# Mutations in a minibinder against a phage-associated protein

The target is a phage-associated protein from Hyphomicrobiales.

Target sequence: MMAHSALTIAKYFLSLPDEESGELVSNLKIQKLLYYAQGYAIGMGGVNSPLFREKIYAWKHGPVVREVYNSYSAYGSGALPVESRPNLPVETREFLDDIYRVFGRYSAWTLRDMTHREPPWLNNYEPNVPDIEIPLVDLHKYFKQYVKKTKS

Starting binder sequence: MTKKETEETLKLIAYLAETGPKSSIYFQILAHIVMMFGFSDDPDDQEEAEEAVEILKKWIEENQ

Computed backbone of the complex, before any changes:
């Protein structure tokens, strides 16, 4: 899979909610979807195959892609707008659809709690220390255990 | 879920991952969640694992 901007990936996820079901995605939830998408992408392809190149930081409420957080900060804790679907390669769309089909079923707070129990956030977060990066090597070490490699 | 049920679920997911769509990360994610939470005695962890099982059941119903 080729790398894309994190905001493009976020907009793809925001094109998926079903309006008729009342499905809602908050800033907190989009951050967790981005985190898992990047984690699985790196788990499969290694540290040189990120889905996006923006850094992920260990914040109090879990992993955050700061650029995307800032893009949607005006919505506070509320639902983000449904977006027009970005044009992405079919391989990337199929991957993101699979991420969303599973993780989209969990609430933002459940996803946040899941990230708090996983080494990438847990080993890097420090209270009262701003913006500690979660390194790609930490994502790879954790996520490779749960995926089949696309490369050795 | 009992430990036996968790083990059987993981075997089913592995089977579906092997015989299903080639690029499907979907089953690997479900297996991940079931492994993390399905063996726990914590009721909140069991709810997370059971939601993964419900997702799997719905997929099977739609793809029979």
């Amino acid at each position: 899979m080729m790398a894309h901007s994190a905001l493009t990936i976020a907009k793809y996820f925001l094109s998926l909610p079903d309006e008729e079901s009342g499905e809602l995605v908050s800033n907190l939830k989009i951050q967790k979807l981005l985190y898992y998408a990047q984690g699985y992408a790196i788990g499969m392809g290694g540290v040189n195959s990120p889905l996006f190149r923006e850094k992920i930081y260990a914040w109090k409420h879990g992993p955050v892609v700061r650029e995307v957080y800032n893009s949607y900060s005006a919505y506070g804790s509320g639902a983000l707008p449904v977006e027009s679907r970005p044009n992405l390669p079919v391989e990337t769309r199929e991957f993101l659809d699979d991420i969303y089909r599973v993780f989209g079923r969990y609430s933002a707070w459940t996803l946040r709690d899941m990230t708090h129990r996983e080494p990438p956030w847990l080993n890097n977060y420090e209270p009262n220390v701003p913006d500690i990066e979660i390194p790609l090597v930490d994502l790879h070490k954790y996520f490779k255990q749960y995926v089949k490699k696309t490369k050795s | 879920m009992t430990k036996k049920e968790t083990e059987e679920t993981l075997k089913l997911i592995a089977y579906l991952a092997e015989t299903g769509p080639k690029s499907s990360i979907y089953f690997q994610i479900l297996a991940h969640i079931v492994m993390m939470f399905g063996f726990s005695d914590d009721p909140d962890d069991q709810e997370e694992a059971e939601e993964a099982v419900e997702i799997l059941k719905k997929w099977i119903e739609e793809n029979q």

All structures and binding outcomes described here are computed predictions, and none has been measured.

## I29V/H32E

The I29V/H32E variant is predicted to be severely damaging relative to the starting design. In the binder's second helix, Ile29 originally sits against target Tyr40, Ile99, Val102 and Phe103, while His32 hydrogen-bonds to target Tyr40 and Tyr142 and touches Tyr146. The variant cannot be placed reliably on the target, so its contacts are unknown. Valine may underfill the hydrophobic site, and glutamate may bury a charge among aromatic rings, but their effects cannot be separated. The starting design remains the running best.

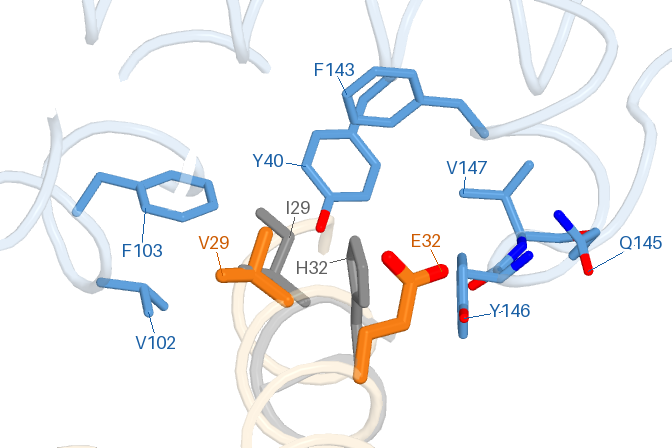
I29V/H32E laid onto the starting pose, with old side chains in gray, new ones in orange and target residues, including Tyr40, Val102, Phe103 and Tyr146, in blue. Dashes in these pictures mark polar contacts in a single prediction; only those that persist from model to model count as bonds in the text.

## I25F

I25F is predicted to strengthen binding. Ile25, in the binder's second helix, lies against target Tyr40, Met44, Phe95, Asp98 and Val147. Phenylalanine keeps these neighbors and also reaches Ile99, suggesting that the larger side chain fills this mostly hydrophobic pocket more completely. Among other gains, binder Met36 now meets target Tyr142. This variant becomes the running best.

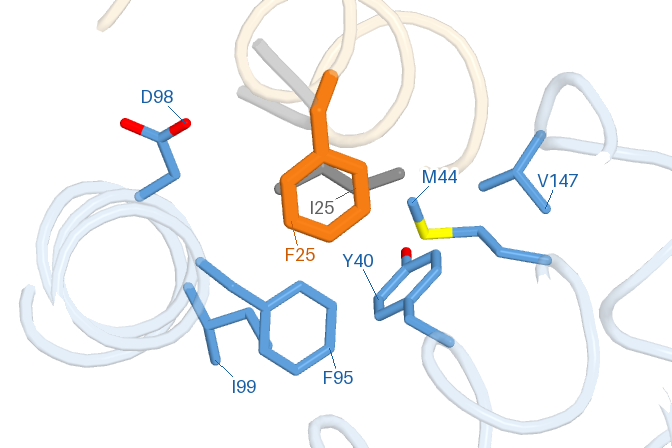
I25F beside target Tyr40, Met44, Phe95, Asp98, Ile99 and Val147.

## E48I

On the I25F background, E48I is predicted to be very harmful. Glu48, in the binder's third helix, forms a salt bridge with target Arg117, hydrogen-bonds through its backbone to Tyr106 and touches Thr110 and Met114, although it lies near the similarly charged Asp113. Ile48 holds no consistent contact, and the binder shifts: its Thr9 and Leu12 meet target Tyr106, while its Ile33 leaves target Met114 and its Met36 leaves target Tyr142 and Tyr146. The penalty may reflect this rearrangement more than the local fit of isoleucine. The mutation is not kept.

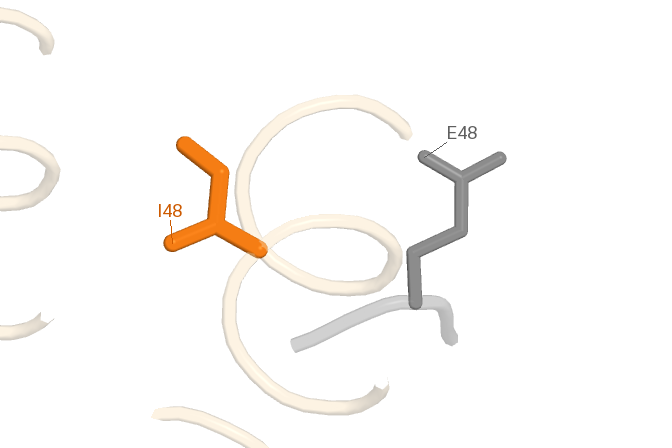
E48I with the earlier binder laid onto the new pose and no target residue near enough to be drawn.

## E51T/K58E

Together, E51T/K58E are predicted to be helpful. Both positions, in the binder's third helix, lie near target Arg105. Thr51 gives up the salt bridge that Glu51 makes with this arginine but stays against target Tyr106. At binder position 58, glutamate replaces a lysine that shares the arginine's charge and takes up a salt bridge with Arg105. Relief of repulsion is a plausible explanation, although neither mutation is tested alone. Both join I25F in the running best.

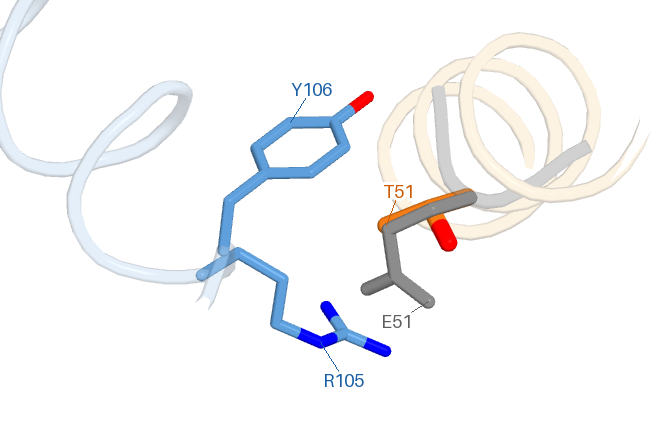
E51T beside target Arg105 and Tyr106.

## S23E/E58F

The S23E/E58F pair is predicted to weaken binding. Ser23, in a binder loop, only grazes target Asp98, whereas Glu23 forms a salt bridge with target Arg101. Binder Phe58 rests on target Arg105 without the former charge pairing, and binder Lys22 loses its salt bridge to target Asp98. These losses, or the replacement of the loop serine itself, may outweigh the new interaction. Neither mutation is carried forward.

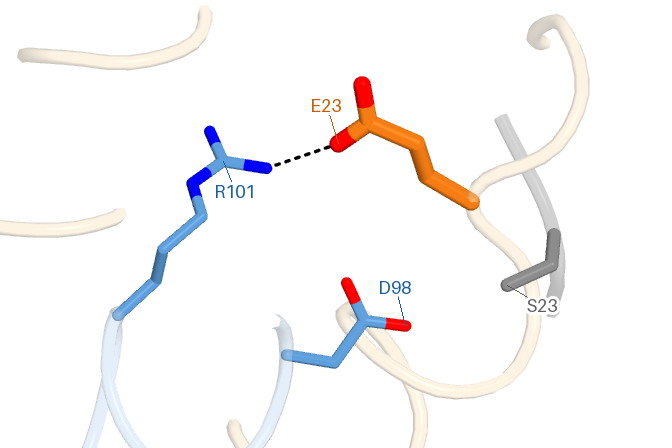
S23E beside target Asp98 and Arg101.

## E48I/I55L

E48I/I55L is predicted to be advantageous. Binder Ile48 retains the backbone hydrogen bond to target Tyr106 and the contacts with Thr110 and Met114, and now also nestles against Tyr106. Farther along the third helix, binder Leu55 touches target Val102 and Arg105, as Ile55 does. Binder Tyr26 gains a hydrogen bond to target Arg101, and binder Thr51 reaches target Arg105.

Isoleucine plausibly suits the nonpolar surfaces of tyrosine and methionine, provided the binder stays in place. The contrast with E48I alone suggests dependence on context, which could come from I55L, from E51T/K58E or from both. The running best now carries I25F/E48I/E51T/I55L/K58E.

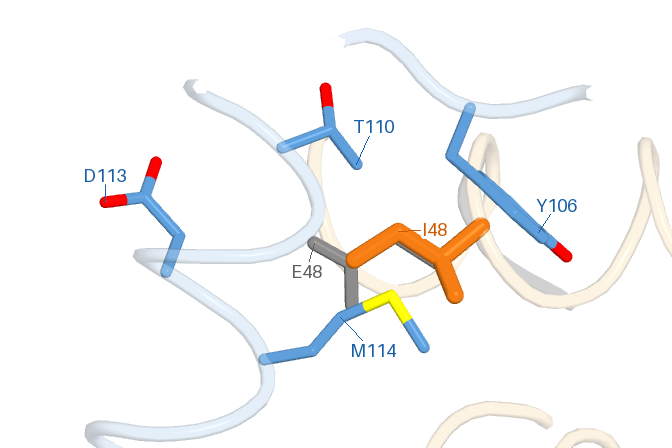
E48I beside target Tyr106, Thr110, Asp113 and Met114.

## M35L/D44K

M35L/D44K is predicted to be tolerated, with no clear gain. In the binder's second helix, leucine takes over the contact of Met35 with target Tyr146. In its third, Asp44 has no lasting partner, while Lys44 forms a salt bridge with target Asp113. Meanwhile, binder Glu54 loses its bridge to target Arg105. The changes may cancel, or each may be worth little, as is common for salt bridges exposed to water. The running best is unchanged.

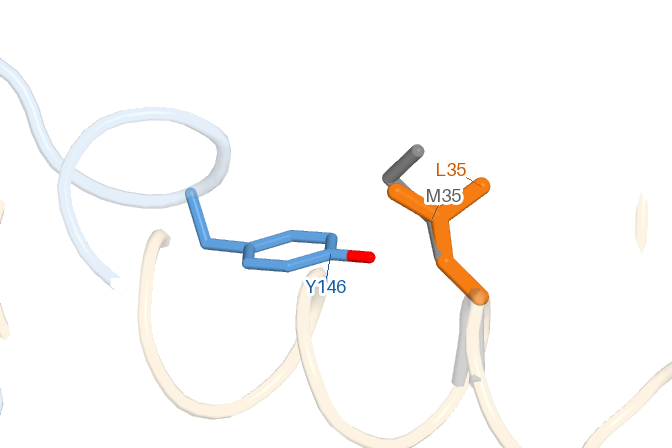
M35L beside target Tyr146.

## S23L

Alone, S23L is predicted to be harmful. In the running best, binder Ser23 brushes target Thr150, and leucine finds no stable contact in its place. Binder Gln28 gains a hydrogen bond to the backbone of target Lys148, so the contacts do not explain the decline. A small polar residue may suit the shape or exposure of this loop better. Serine is retained.

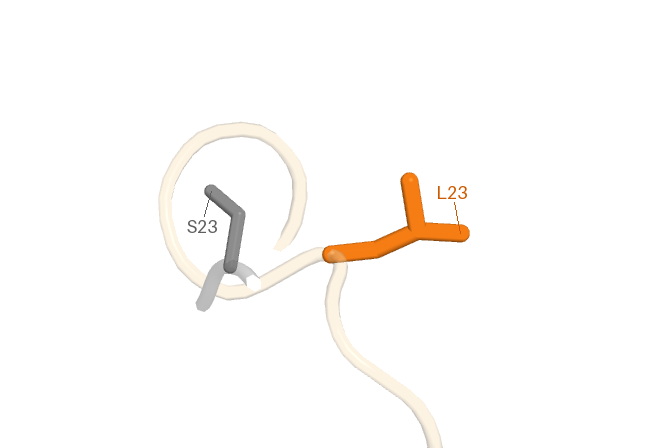
S23L with the earlier binder laid onto the new pose and no target residue within drawing range.

## S23Y/L55W

The combination S23Y/L55W is predicted to weaken binding. Binder Tyr23 does not settle against the target, and Trp55 keeps the contact of Leu55 with target Arg105 but loses Val102. Binder Phe25 also parts from target Val147, and binder Tyr26 loses both its contact with target Asp98 and its hydrogen bond to Arg101. Tryptophan may be too bulky for close seating, but replacing Ser23 is already unfavorable with leucine, so either mutation could be responsible. The variant is set aside.

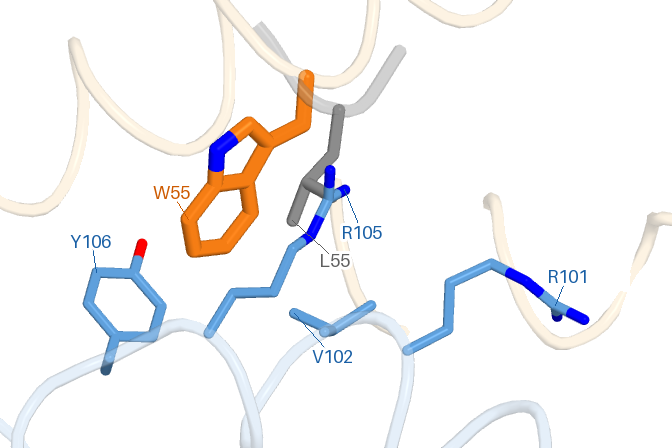
L55W beside target Arg101, Val102, Arg105 and Tyr106.

## F37H/D44K

F37H/D44K is predicted to be harmless but no improvement. Phe37, in the binder's second helix, leans on target Met114 and Arg117, which histidine only skims. Binder Lys44 comes just within reach of target Asp113, and binder Asp42 gains a salt bridge with target Arg117. That bridge may offset the looser packing, or the phenyl ring may contribute little. The running best stands.

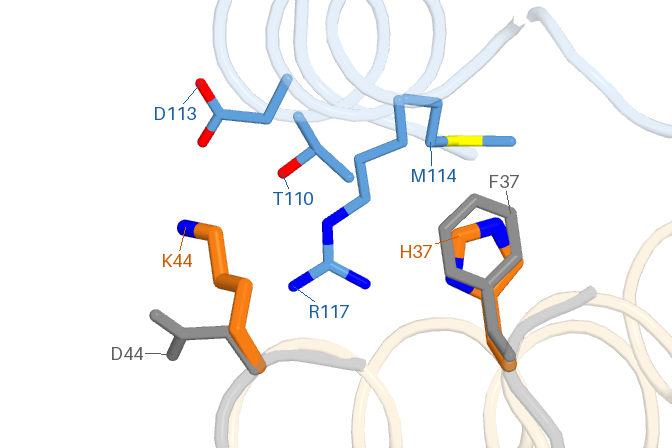
F37H/D44K beside target Thr110, Asp113, Met114 and Arg117.

## E7K/F37H

With E7K/F37H, binding is predicted to stay about the same. Position 7, in the binder's first helix, has no persistent target contact as either glutamate or lysine. Binder His37 again loosens the contact with target Met114 and Arg117, this time without a new salt bridge, which favors the view that Phe37 contributes little. Neither mutation is adopted.

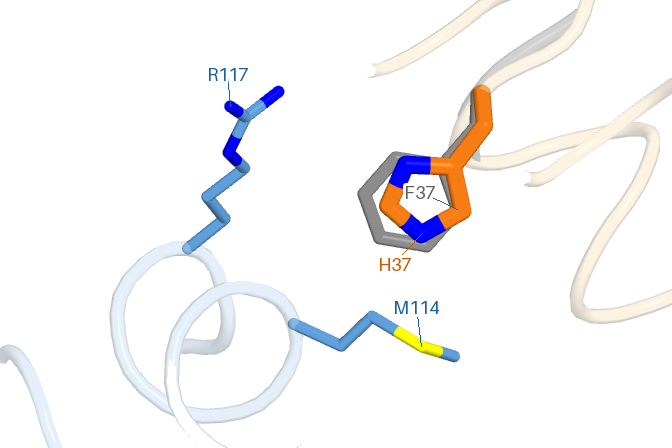
F37H beside target Met114 and Arg117.

## F25L/A52Y

F25L/A52Y is predicted to weaken binding greatly. Binder Leu25 still touches target Met44 and Phe95, but not Tyr40, Asp98, Ile99 or Val147. In the binder's third helix, Ala52 makes a backbone hydrogen bond to target Tyr106, whereas Tyr52 instead presses against target Val102 and Tyr106. Binder Ile29 withdraws from target Asp98 and Ile99, and binder Tyr26 loses its hydrogen bond to target Arg101. Leucine may underfill the pocket and tyrosine may wedge the surfaces apart, but neither effect is isolated. Phe25 and Ala52 stay.

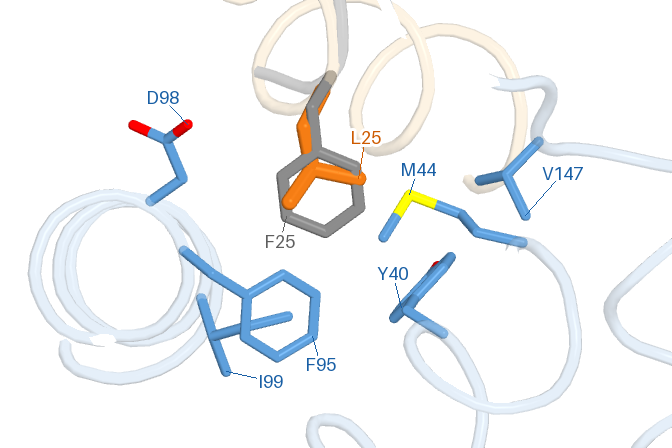
F25L beside target Tyr40, Met44, Phe95, Asp98, Ile99 and Val147.

## Y26F/F37H

The Y26F/F37H variant is predicted to be tolerated, without benefit. In the binder's second helix, Phe26 preserves the packing of tyrosine against target Asp98, Arg101 and Val102 but loses the hydrogen bond to Arg101. Binder His37 remains marginal to target Met114 and Arg117. The hydroxyl at position 26 thus appears dispensable, although contacts gained between binder Gln28 and target Lys148 could compensate. The running best keeps Tyr26 and Phe37.

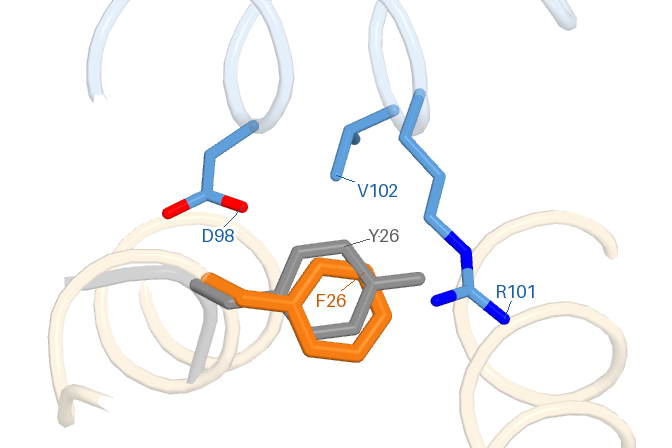
Y26F beside target Asp98, Arg101 and Val102.

## F37H

By itself, F37H is predicted to be neutral. Histidine once more makes only glancing contact with target Met114 and Arg117. Binder Gln28 gains its hydrogen bond to the backbone of target Lys148, while binder Glu54 loses its bridge to target Arg105. Close packing at position 37 seems inessential, and the running best is unchanged.

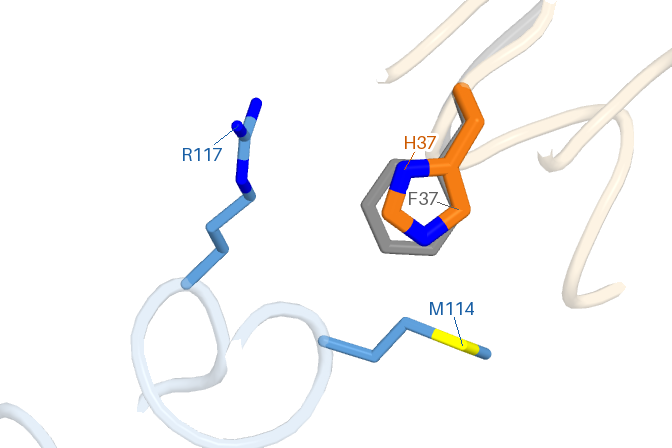
F37H beside target Met114 and Arg117.

## M35K/E58Q

M35K/E58Q is predicted to make little difference. Binder Lys35 still lies against target Tyr146, presumably through its hydrocarbon stem. Binder Gln58 loses the salt bridge with target Arg105 and only grazes it and Arg101. Avoiding a positive charge at position 58 may therefore matter more than forming the bridge, although the paired mutations leave this uncertain. Neither is carried forward.

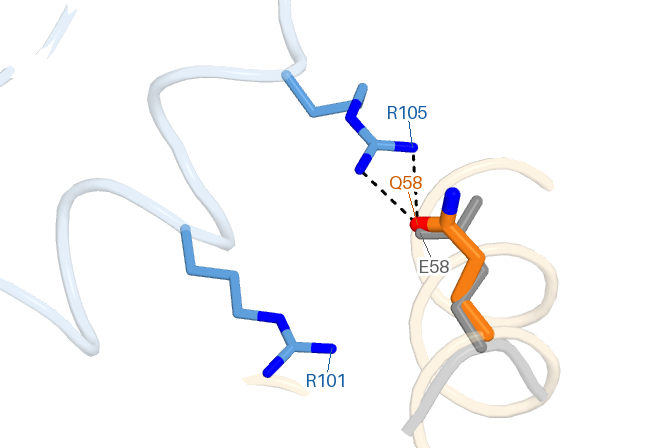
E58Q beside target Arg101 and Arg105.

## D44K

On its own, D44K is predicted to be harmless, with no gain. Neither aspartate nor lysine at binder position 44 keeps hold of the target, suggesting that the bridge to target Asp113 seen with M35L/D44K is easily lost. Asp44 is retained.

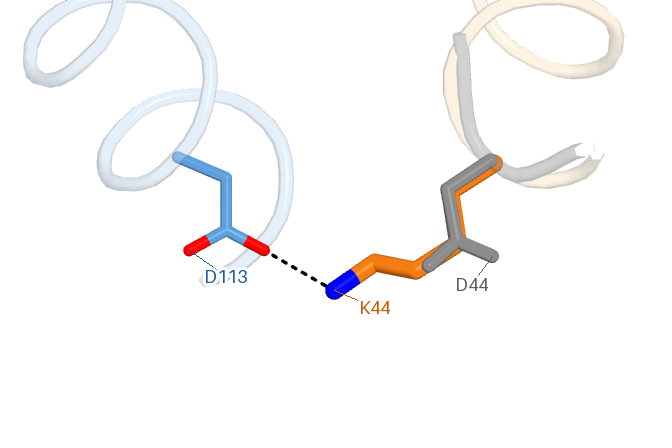
D44K beside target Asp113.

## I25F/E48I/E51T/I55L/K58E

The best design overall carries I25F/E48I/E51T/I55L/K58E. It is predicted to bind far better than the starting design, and its interface is modelled with confidence.

Final binder sequence: MTKKETEETLKLIAYLAETGPKSSFYFQILAHIVMMFGFSDDPDDQEIAETAVELLKEWIEENQ

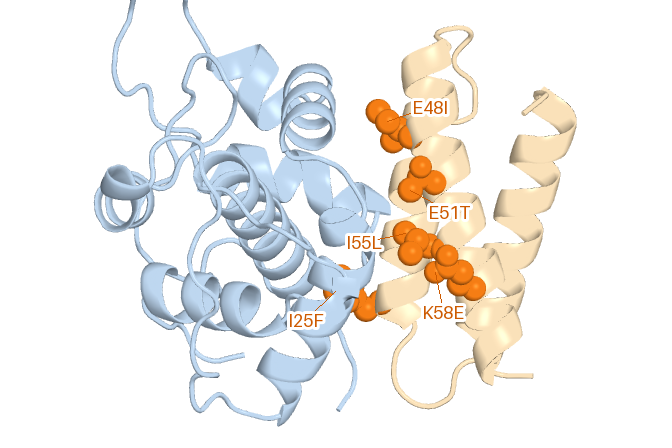
The whole final complex, with the target in pale blue, the binder in pale orange and the side chains that differ from the start as orange spheres.

The predictions favor a largely hydrophobic face on the binder's second helix. Position 25 does best with phenylalanine in the pocket around target Tyr40, Met44, Phe95 and Ile99, and position 26 accepts tyrosine or phenylalanine. The nonpolar Ile29 and the hydrogen-bonding His32 are best preserved, although they are tested only together. On the binder's third helix, the favored arrangement places aliphatic residues at 48 and 55, threonine at 51, a small residue at 52 and an acidic or neutral polar residue at 58, facing target Arg105. Binder positions 7, 35, 37 and 44 tolerate the mutations tried.

The predictions argue against larger replacements for binder Ser23 and against adding Ile48 without the other third-helix mutations. With less certainty, because the evidence comes from paired mutations, they also disfavor leucine at 25, bulky aromatics at 52 or 55, and lysine at 58.